The target was an HTH merR-type domain-containing protein from Actinomycetota.

Target sequence: MSQQPNSEHYRMAVYVISVAAELSGMHPQTLRNYERVGLLRPARTQGGSRRYSEADIALLHRIAQLVESGMNLEGIRHVLTLETEVGQLRSEVQALREHLAQQRASRGELVPTRQVLSVFTRRSGFFGEQ

Starting antibody Fv, with heavy (HC) and light (LC) chains each numbered sequentially: VH: QVQLQESGPGLVKPSETLSLTCTVSGFSISGYSVHWVRQAPGKGLEWLGVILPEGVILYNTPFTSRLTISVDTSKNQFSLKLSSVTAADTAVYYCARSDYTPFDHWGQGTLVTVSS VL: EIVLTQSPDFQSVTPKEKVTITCRASQSYYIILHWYQQKPDQSPKLLIKHDSQLVSGIPSRFSGSGSGTDFTLTINSLEAEDAATYYCQQSYLSRRTFGQGTKLEIK

The predicted pose of the binder on its target:
């Protein structure tokens, strides 16, 4: 997916297990097993019933893809952990790159006279001053 | 044996509502997911929507304003209503059962023509 | 929005040859792909489910492969009865999308 949905609905845990099973292409027992081994942690209602979000179903799609490639559950756990860590590191690199670009703009650029004129105002500021 | 059968009028006037019924046998509609799919003459397949277990209904995005899907579990029937039809809605309409995402059983399909 | 693009749109083929049909998804991860055969005036028939699983009763000359964005349906040693239109179909979250179809004809 080139872009992740940004809807609050995406993380809302609304689907019962039978719907999550259909949407993920997995039997409900498989979903229970993944929860038991820690790959998936669906929300619970106050009555104890499982509820799945679209984010949970997207994770299930990813798990299914890894299973299809021949990976056992312990390998899948390691890959998912690494993917999370890579995501975090990429976010840190992006933040550092933005900070570095901001530093370069500040060092390589004097306060522009045009920018000062804009602050002085639309009333012809600089030329009208005084 | 699993069977699905579409039924309804073959001709609908423009701007009116197209109504179809899918009658299923060999399985309980409440325990499976059933979809509507259509195919315009000479064209490909287009997914319309689904009723999932526990009565959850989902629609394909372009149809959310015009399409209503419903179920009558006492009659083992799955229904479609498509409002404000045009010639572009002329198609063979199928109901199909899914088995954890693939459509494993299909009805015969019913042609609906939208014409004055 | 996941768009499935099949290739080729149409192919005229000789019996006994190997035929390859591709399906490319516009989005790279987390889709489940299925393949269907449709003969004229008939309903689609499921051939391959979950990317590569051959459906019971489908001849072993049919196989599916691929992952990510690129999926392939292969017919080893084409039979005359395989003349049909073939569709790929993706499942991701609540969305279901079909490819535009690939028509195979026998020379």
């Amino acid at each position: 997916m080139s872009q992740q949905p940004n809807s609050e609905h995406y993380r809302m845990a609304v689907y019962v297990i039978s719907v999550a099973a259909e949407l993920s292409g997995m039997h409900p027992q498989t979903l229970r097993n993944y929860e038991r081994v820690g790959l998936l942690r669906p929300a619970r209602t106050q009555g104890g019933s499982r509820r799945y979000s679209e984010a949970d179903i997207a994770l299930l799609h990813r798990i299914a893809q890894l299973v299809e490639s021949g990976m056992n559950l312990e390998g899948i756990r390691h890959v998912l952990t690494l993917e999370t860590e890579v995501g975090q590191l990429r976010s840190e690199v992006q933040a550092l790159r933005e900070h570095l670009a901001q530093q370069r703009a500040s060092r390589g650029e004097l306060v522009p006279t045009r920018q000062v004129l804009s602050v002085f105002t639309r009333r012809s500021g600089f030329f009208g001053e005084q | 044996q699993v069977q699905l059968q579409e039924s309804g009028p073959g001709l609908v006037k423009p701007s009116e509502t197209l109504s179809l019924t899918c009658t299923v046998s060999g399985f309980s509609i409440s325990g499976y997911s059933v979809h509507w799919v259509r195919q315009a003459p000479g064209k490909g397949l287009e997914w319309l929507g689904v009723i999932l277990p526990e009565g959850v209904i989902l629609y394909n995005t372009p149809f959310t304003s015009r399409l209503t899907i419903s179920v009558d579990t006492s009659k083992n029937q799955f229904s479609l209503k498509l409002s404000s039809v045009t010639a572009a809605d002329t198609a063979v309409y199928y109901c199909a059962r899914s088995d954890y995402t693939p459509f494993d059983h299909w009805g015969q399909g019913t042609l609906v023509t939208v014409s004055s | 929005e996941i768009v499935l693009t099949q290739s080729p749109d149409f192919q005229s083929v000789t019996p006994k040859e190997k035929v390859t049909i591709t399906c490319r998804a516009s989005q790279s991860y987390y889709i489940i792909l299925h393949w269907y055969q449709q003969k004229p005036d008939q309903s689609p028939k499921l051939l391959i489910k979950h990317d590569s699983q051959l459906v019971s009763g489908i001849p072993s000359r049919f196989s599916g492969s691929g992952s990510g964005t690129d999926f392939t349906l292969t017919i080893n040693s084409l039979e005359a009865e395989d003349a049909a239109t073939y569709y790929c179909q993706q499942s991701y979250l609540s969305r279901r999308t079909f490819g535009q179809g690939t028509k195979l004809e026998i020379k």

Nothing was measured at the bench; all structures and effects on binding were predictions.

## Trial 1: LC Y30G

LC Y30G removed a CDR-L1 ring that rested against target H61. The substitution was predicted to benefit binding, and the variant became the working design. The backbones of LC G30 and S28 formed hydrogen bonds to target Q65, although LC I32 lost contact with target H61. The loop may have gained by settling differently against this helix.

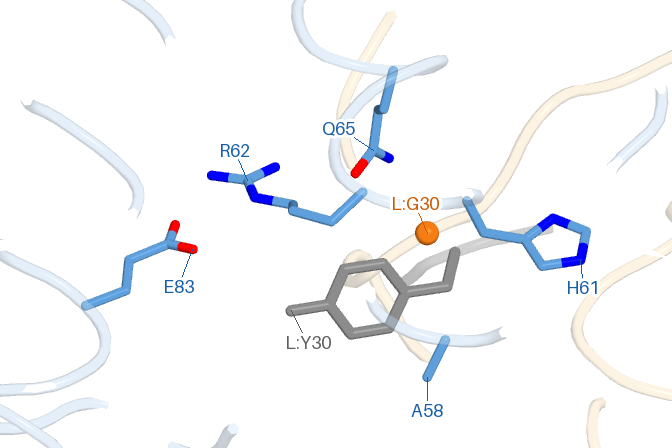
LC Y30G, with the old side chain in gray, the new residue in orange and target residues, including H61, R62 and Q65, in blue. Here and below, any dashes link polar atoms that lie close in one sampled model; a bond that most other predictions lack is treated as absent in the text.

## Trial 2: LC D51N

LC D51, in CDR-L2, only grazed target E68. Its substitution by asparagine was a predicted winner and was carried forward. LC N51 hydrogen-bonded to target E68, while LC G30 switched its backbone bond to target H61 and LC I32 regained contact there. The neutral amide probably replaced repulsion between two acids with a favorable pairing.

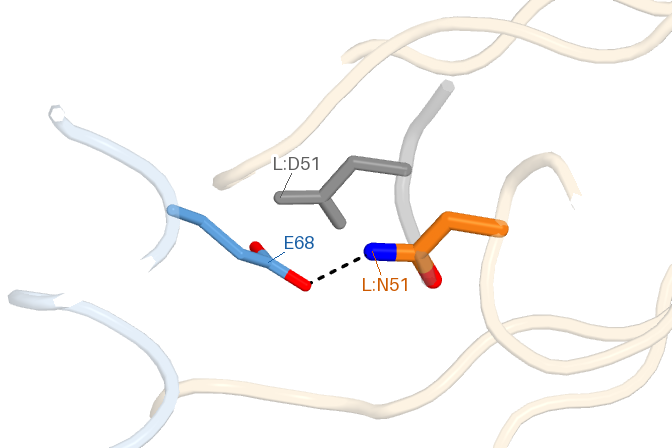
LC D51N beside target E68.

## Trial 3: LC I32Y

LC I32Y put a large aromatic where CDR-L1 leaned on target H61. The variant was predicted to bind far worse than the working design. It had no reliable placement on the target, so crowding by the ring was only a plausible explanation.

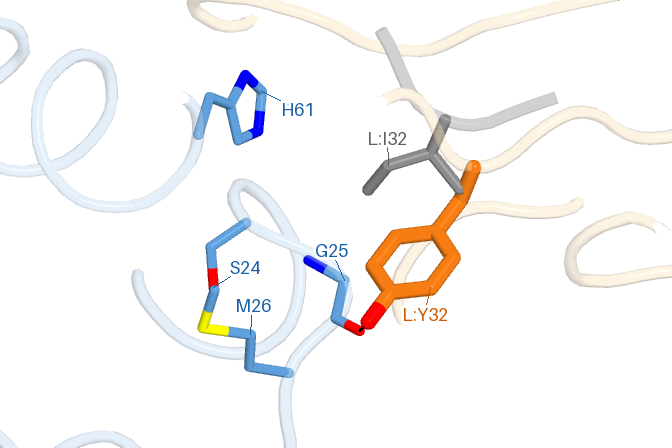
LC I32Y with target S24, G25, M26 and H61.

## Trial 4: LC G30R

LC G30R added a long, positive side chain to a residue whose backbone bonded to target H61. This was expected to leave the binder much less able to bind. No dependable complex emerged, leaving it unclear whether charge or shape was responsible.

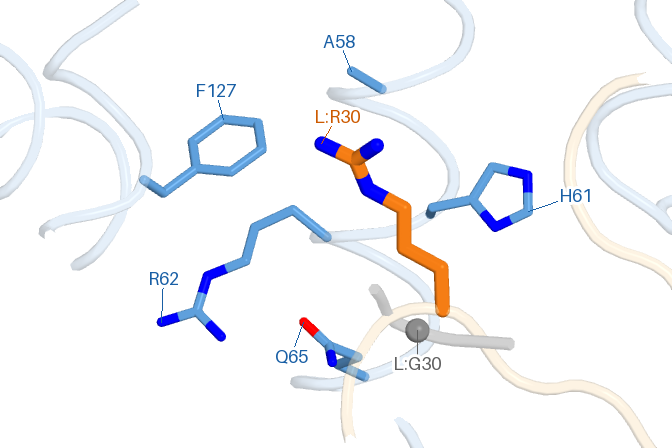
LC G30R near target A58, H61, R62 and Q65.

## Trial 5: HC L58F with LC Y29F/I32L

Before these three substitutions, HC L58 in CDR-H2 brushed target Y15 and L23, LC Y29 lay against target Q3, and LC I32 met target H61. Modelled binding fell sharply relative to the working design.

Neither phenylalanine held a consistent contact, while LC L32 still reached target H61. The binder shifted, giving LC R96 a salt bridge to target E22 but costing HC S33 its contact and HC Y100 its backbone bond with that glutamate. The rearrangement may explain the loss, which could not be assigned to any one substitution.

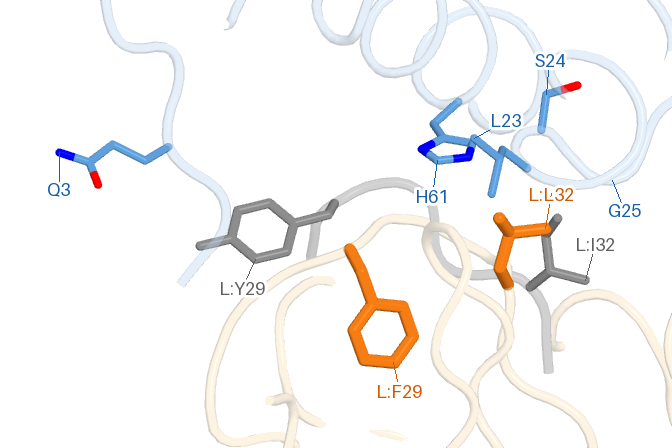
LC Y29F/I32L with target Q3, L23, S24, G25 and H61.

## Trial 6: LC G30Q

LC G30Q placed a neutral, polar side chain on the glycine that bonded to target H61. The predicted interface was far poorer than that of the working design, and the binding arrangement was uncertain. Since glutamine and arginine both fared badly, positive charge alone seemed an unlikely cause; long, flexible side chains may have suited this site poorly.

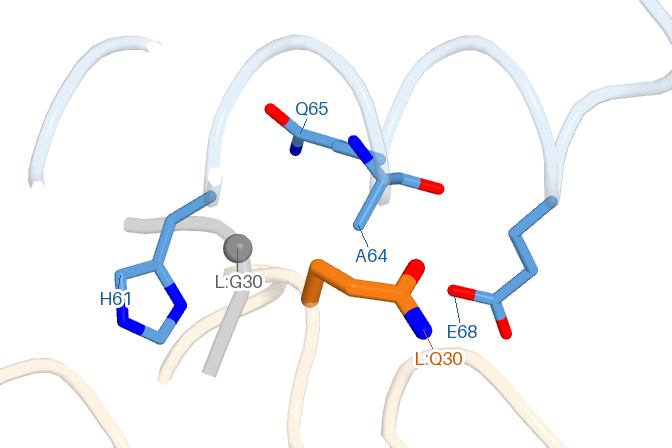
LC G30Q near target H61, A64, Q65 and E68.

## Trial 7: HC Y100T

HC Y100, in CDR-H3, spread across target A21 and the G25 to P28 loop, with its backbone bonded to target E22. Substitution by threonine was predicted to be highly detrimental. The variant could not be positioned with confidence, probably because a short side chain could not cover the surface that the ring had.

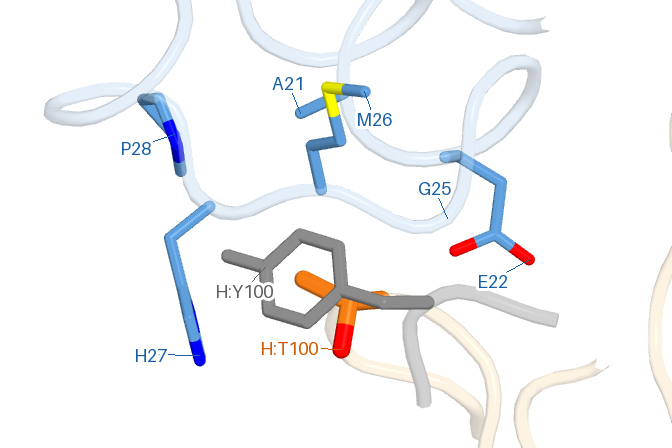
HC Y100T with target A21, E22 and G25 to P28.

## Trial 8: LC H50Y

LC H50Y enlarged a CDR-L2 ring that sat against target G25. In the prediction it lost to the working design by a wide margin. No trustworthy bound structure was obtained. Glycine lets a partner approach the backbone closely, so there may have been too little room for tyrosine.

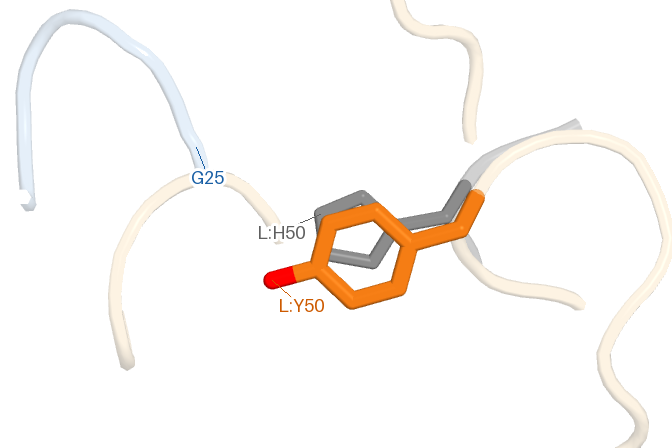
LC H50Y laid onto the earlier design's pose, beside target G25.

## Trial 9: LC L93V

LC L93, in CDR-L3, touched target I57 and A58 and made a backbone hydrogen bond to target H61. The valine variant was computed to bind worse than the working design. LC V93 kept those contacts and added target E54, but HC Y100 lost touch with target P28. The local contacts did not explain the decline, though the distant loss may have contributed.

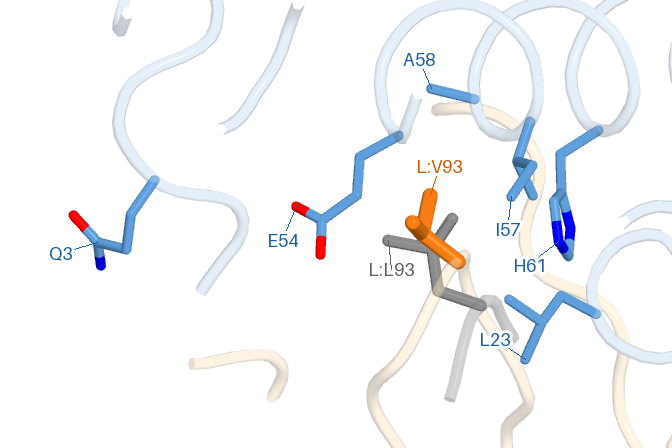
LC L93V with target E54, I57, A58 and H61.

## Trial 10: HC D99K with LC G30Y/L93V

This trial reversed the charge of HC D99, which skimmed target E22. It also restored tyrosine at LC G30, bonded to target H61, and shortened LC L93, next to target I57 and A58. The combination was expected to leave the binder better able to bind, and it became the working design.

LC Y30 kept the backbone bond, nestled against target H61, R62 and Q65, and hydrogen-bonded to target R62. LC V93 again reached target E54. HC K99 made little contact, but its charge may have suited the nearby target E22. No substitution could be credited alone: valine had been unfavorable by itself and glycine had earlier beaten tyrosine, so their value may have depended on the surrounding sequence.

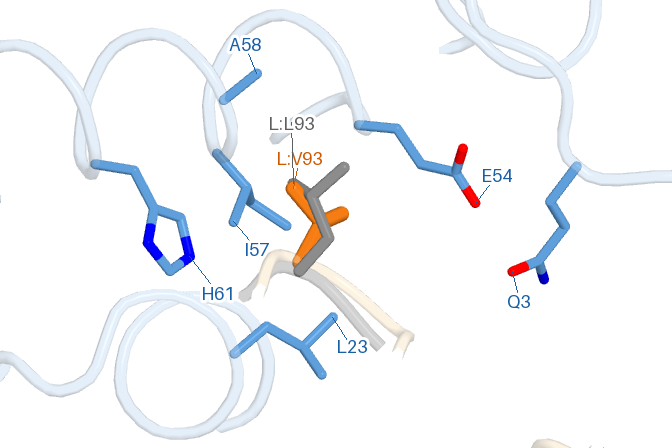
The LC L93V substitution of this trial, with target E54, I57, A58 and H61.

## Trial 11: HC T101R

HC T101R lengthened a CDR-H3 residue whose backbone bonded to target E22. Predicted binding moved steeply downward from the working design. The arginine reached target L23 to G25 and hydrogen-bonded to target H61 and the backbone of target S24. Meanwhile, LC Y30 lost its backbone bond, and LC I32 and H50 lost their packing. The arginine apparently competed for surface that the light chain already used.

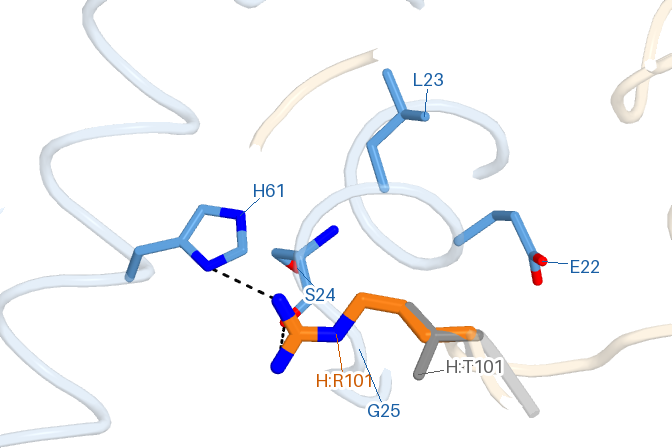
HC T101R with target E22 to G25 and H61.

## Trial 12: HC T101N

HC T101N put a small amide at the same position beside target E22. The modelled interface was about equal to that of the working design, which kept threonine. Asparagine preserved the backbone bond, added one to the backbone of target E22 and touched target G25. The cost of stripping water from the amide may have offset these gains.

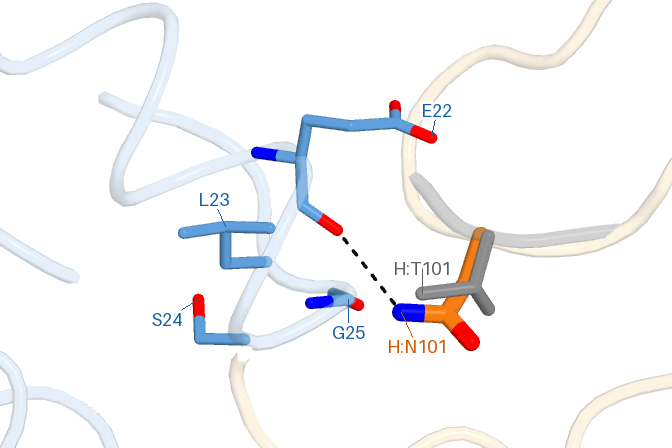
HC T101N with target E22, L23, S24 and G25.

## Trial 13: HC S33V

HC S33V made a CDR-H1 contact with target E22 hydrophobic. It was predicted to be roughly neutral for binding and was not retained. Valine still touched the glutamate, suggesting that the hydroxyl was dispensable. Nearby, HC L58 gained contact with target L23 as HC V56 lost target V19.

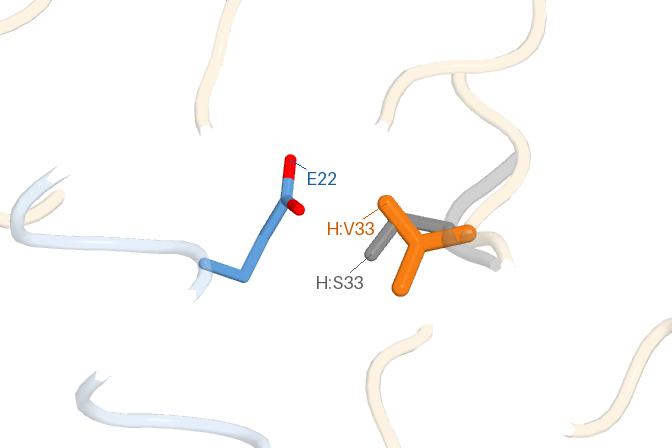
HC S33V beside target E22.

## Trial 14: LC I32S

LC I32S exchanged the hydrophobic side chain against target H61 for a small, polar one. It was a predicted loser against the working design. Serine made no lasting contact, and the backbone bonds from LC Y30 to target H61 and from HC T101 to target E22 disappeared. Together with the tyrosine result, this suggested a space best filled by a medium-sized nonpolar residue.

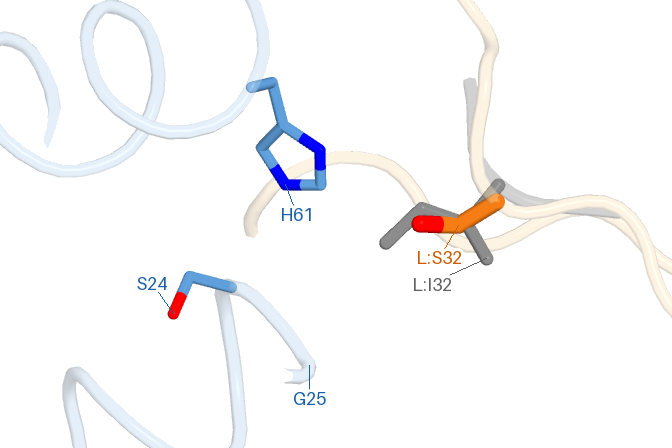
LC I32S with target S24, G25 and H61.

## Trial 15: LC S94D

LC S94, in CDR-L3, lay just within reach of target L23 and E54. The aspartate variant was predicted to bind about as well as the working design and was not adopted. It placed a negative charge near target E54, while HC E54 and V56 lost contact with target V16 and Y15, respectively. Water at the interface edge may have softened the repulsion.

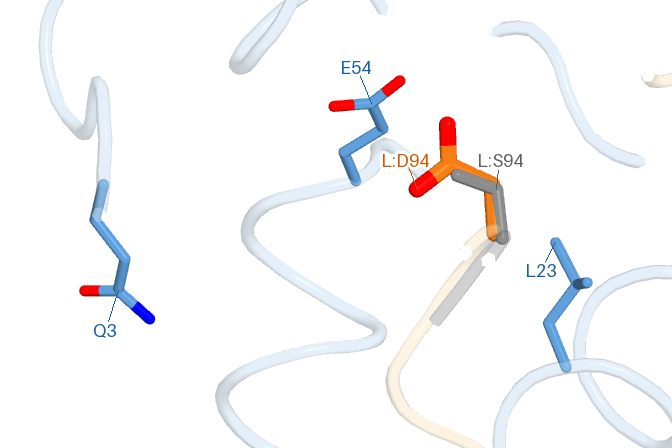
LC S94D with target Q3, L23 and E54.

## What the predictions favored

The best design came from trial 10 and was predicted to bind far better than the start. It carried HC D99K and LC D51N/L93V, with LC position 30 back at tyrosine.

Final sequence: VH: QVQLQESGPGLVKPSETLSLTCTVSGFSISGYSVHWVRQAPGKGLEWLGVILPEGVILYNTPFTSRLTISVDTSKNQFSLKLSSVTAADTAVYYCARSKYTPFDHWGQGTLVTVSS VL: EIVLTQSPDFQSVTPKEKVTITCRASQSYYIILHWYQQKPDQSPKLLIKHNSQLVSGIPSRFSGSGSGTDFTLTINSLEAEDAATYYCQQSYVSRRTFGQGTKLEIK

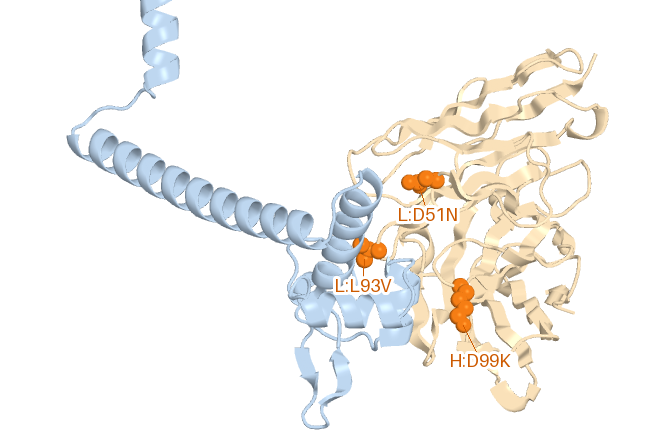
The final complex, with the target in pale blue, the binder in pale orange and the side chains of HC D99K and LC D51N/L93V as orange spheres.

The predictions favored a binder gripping two areas, around target E22 and target H61. At the first, they favored a broad aromatic at HC 100 over target G25 to P28, with hydrogen bonds to target E22 from HC S98 and the CDR-H3 backbone. Compact residues sufficed at HC 33 and 101, while nonpolar HC L52, P53 and V56 covered the patch around target V19.

At the second, they favored isoleucine at LC 32 alongside LC Y92 against target H61, histidine at LC 50 against target G25, and a neutral hydrogen-bond donor at LC 51 facing target E68. LC 30 accepted glycine or tyrosine, with tyrosine coming out ahead only in company with HC K99 and LC V93.

They disfavored shrinking HC Y100 to threonine, arginine at HC 101, tyrosine at LC 32 or 50, serine at LC 32, and arginine or glutamine at LC 30. Extra contacts alone did not ensure better predicted binding, particularly when they displaced existing ones.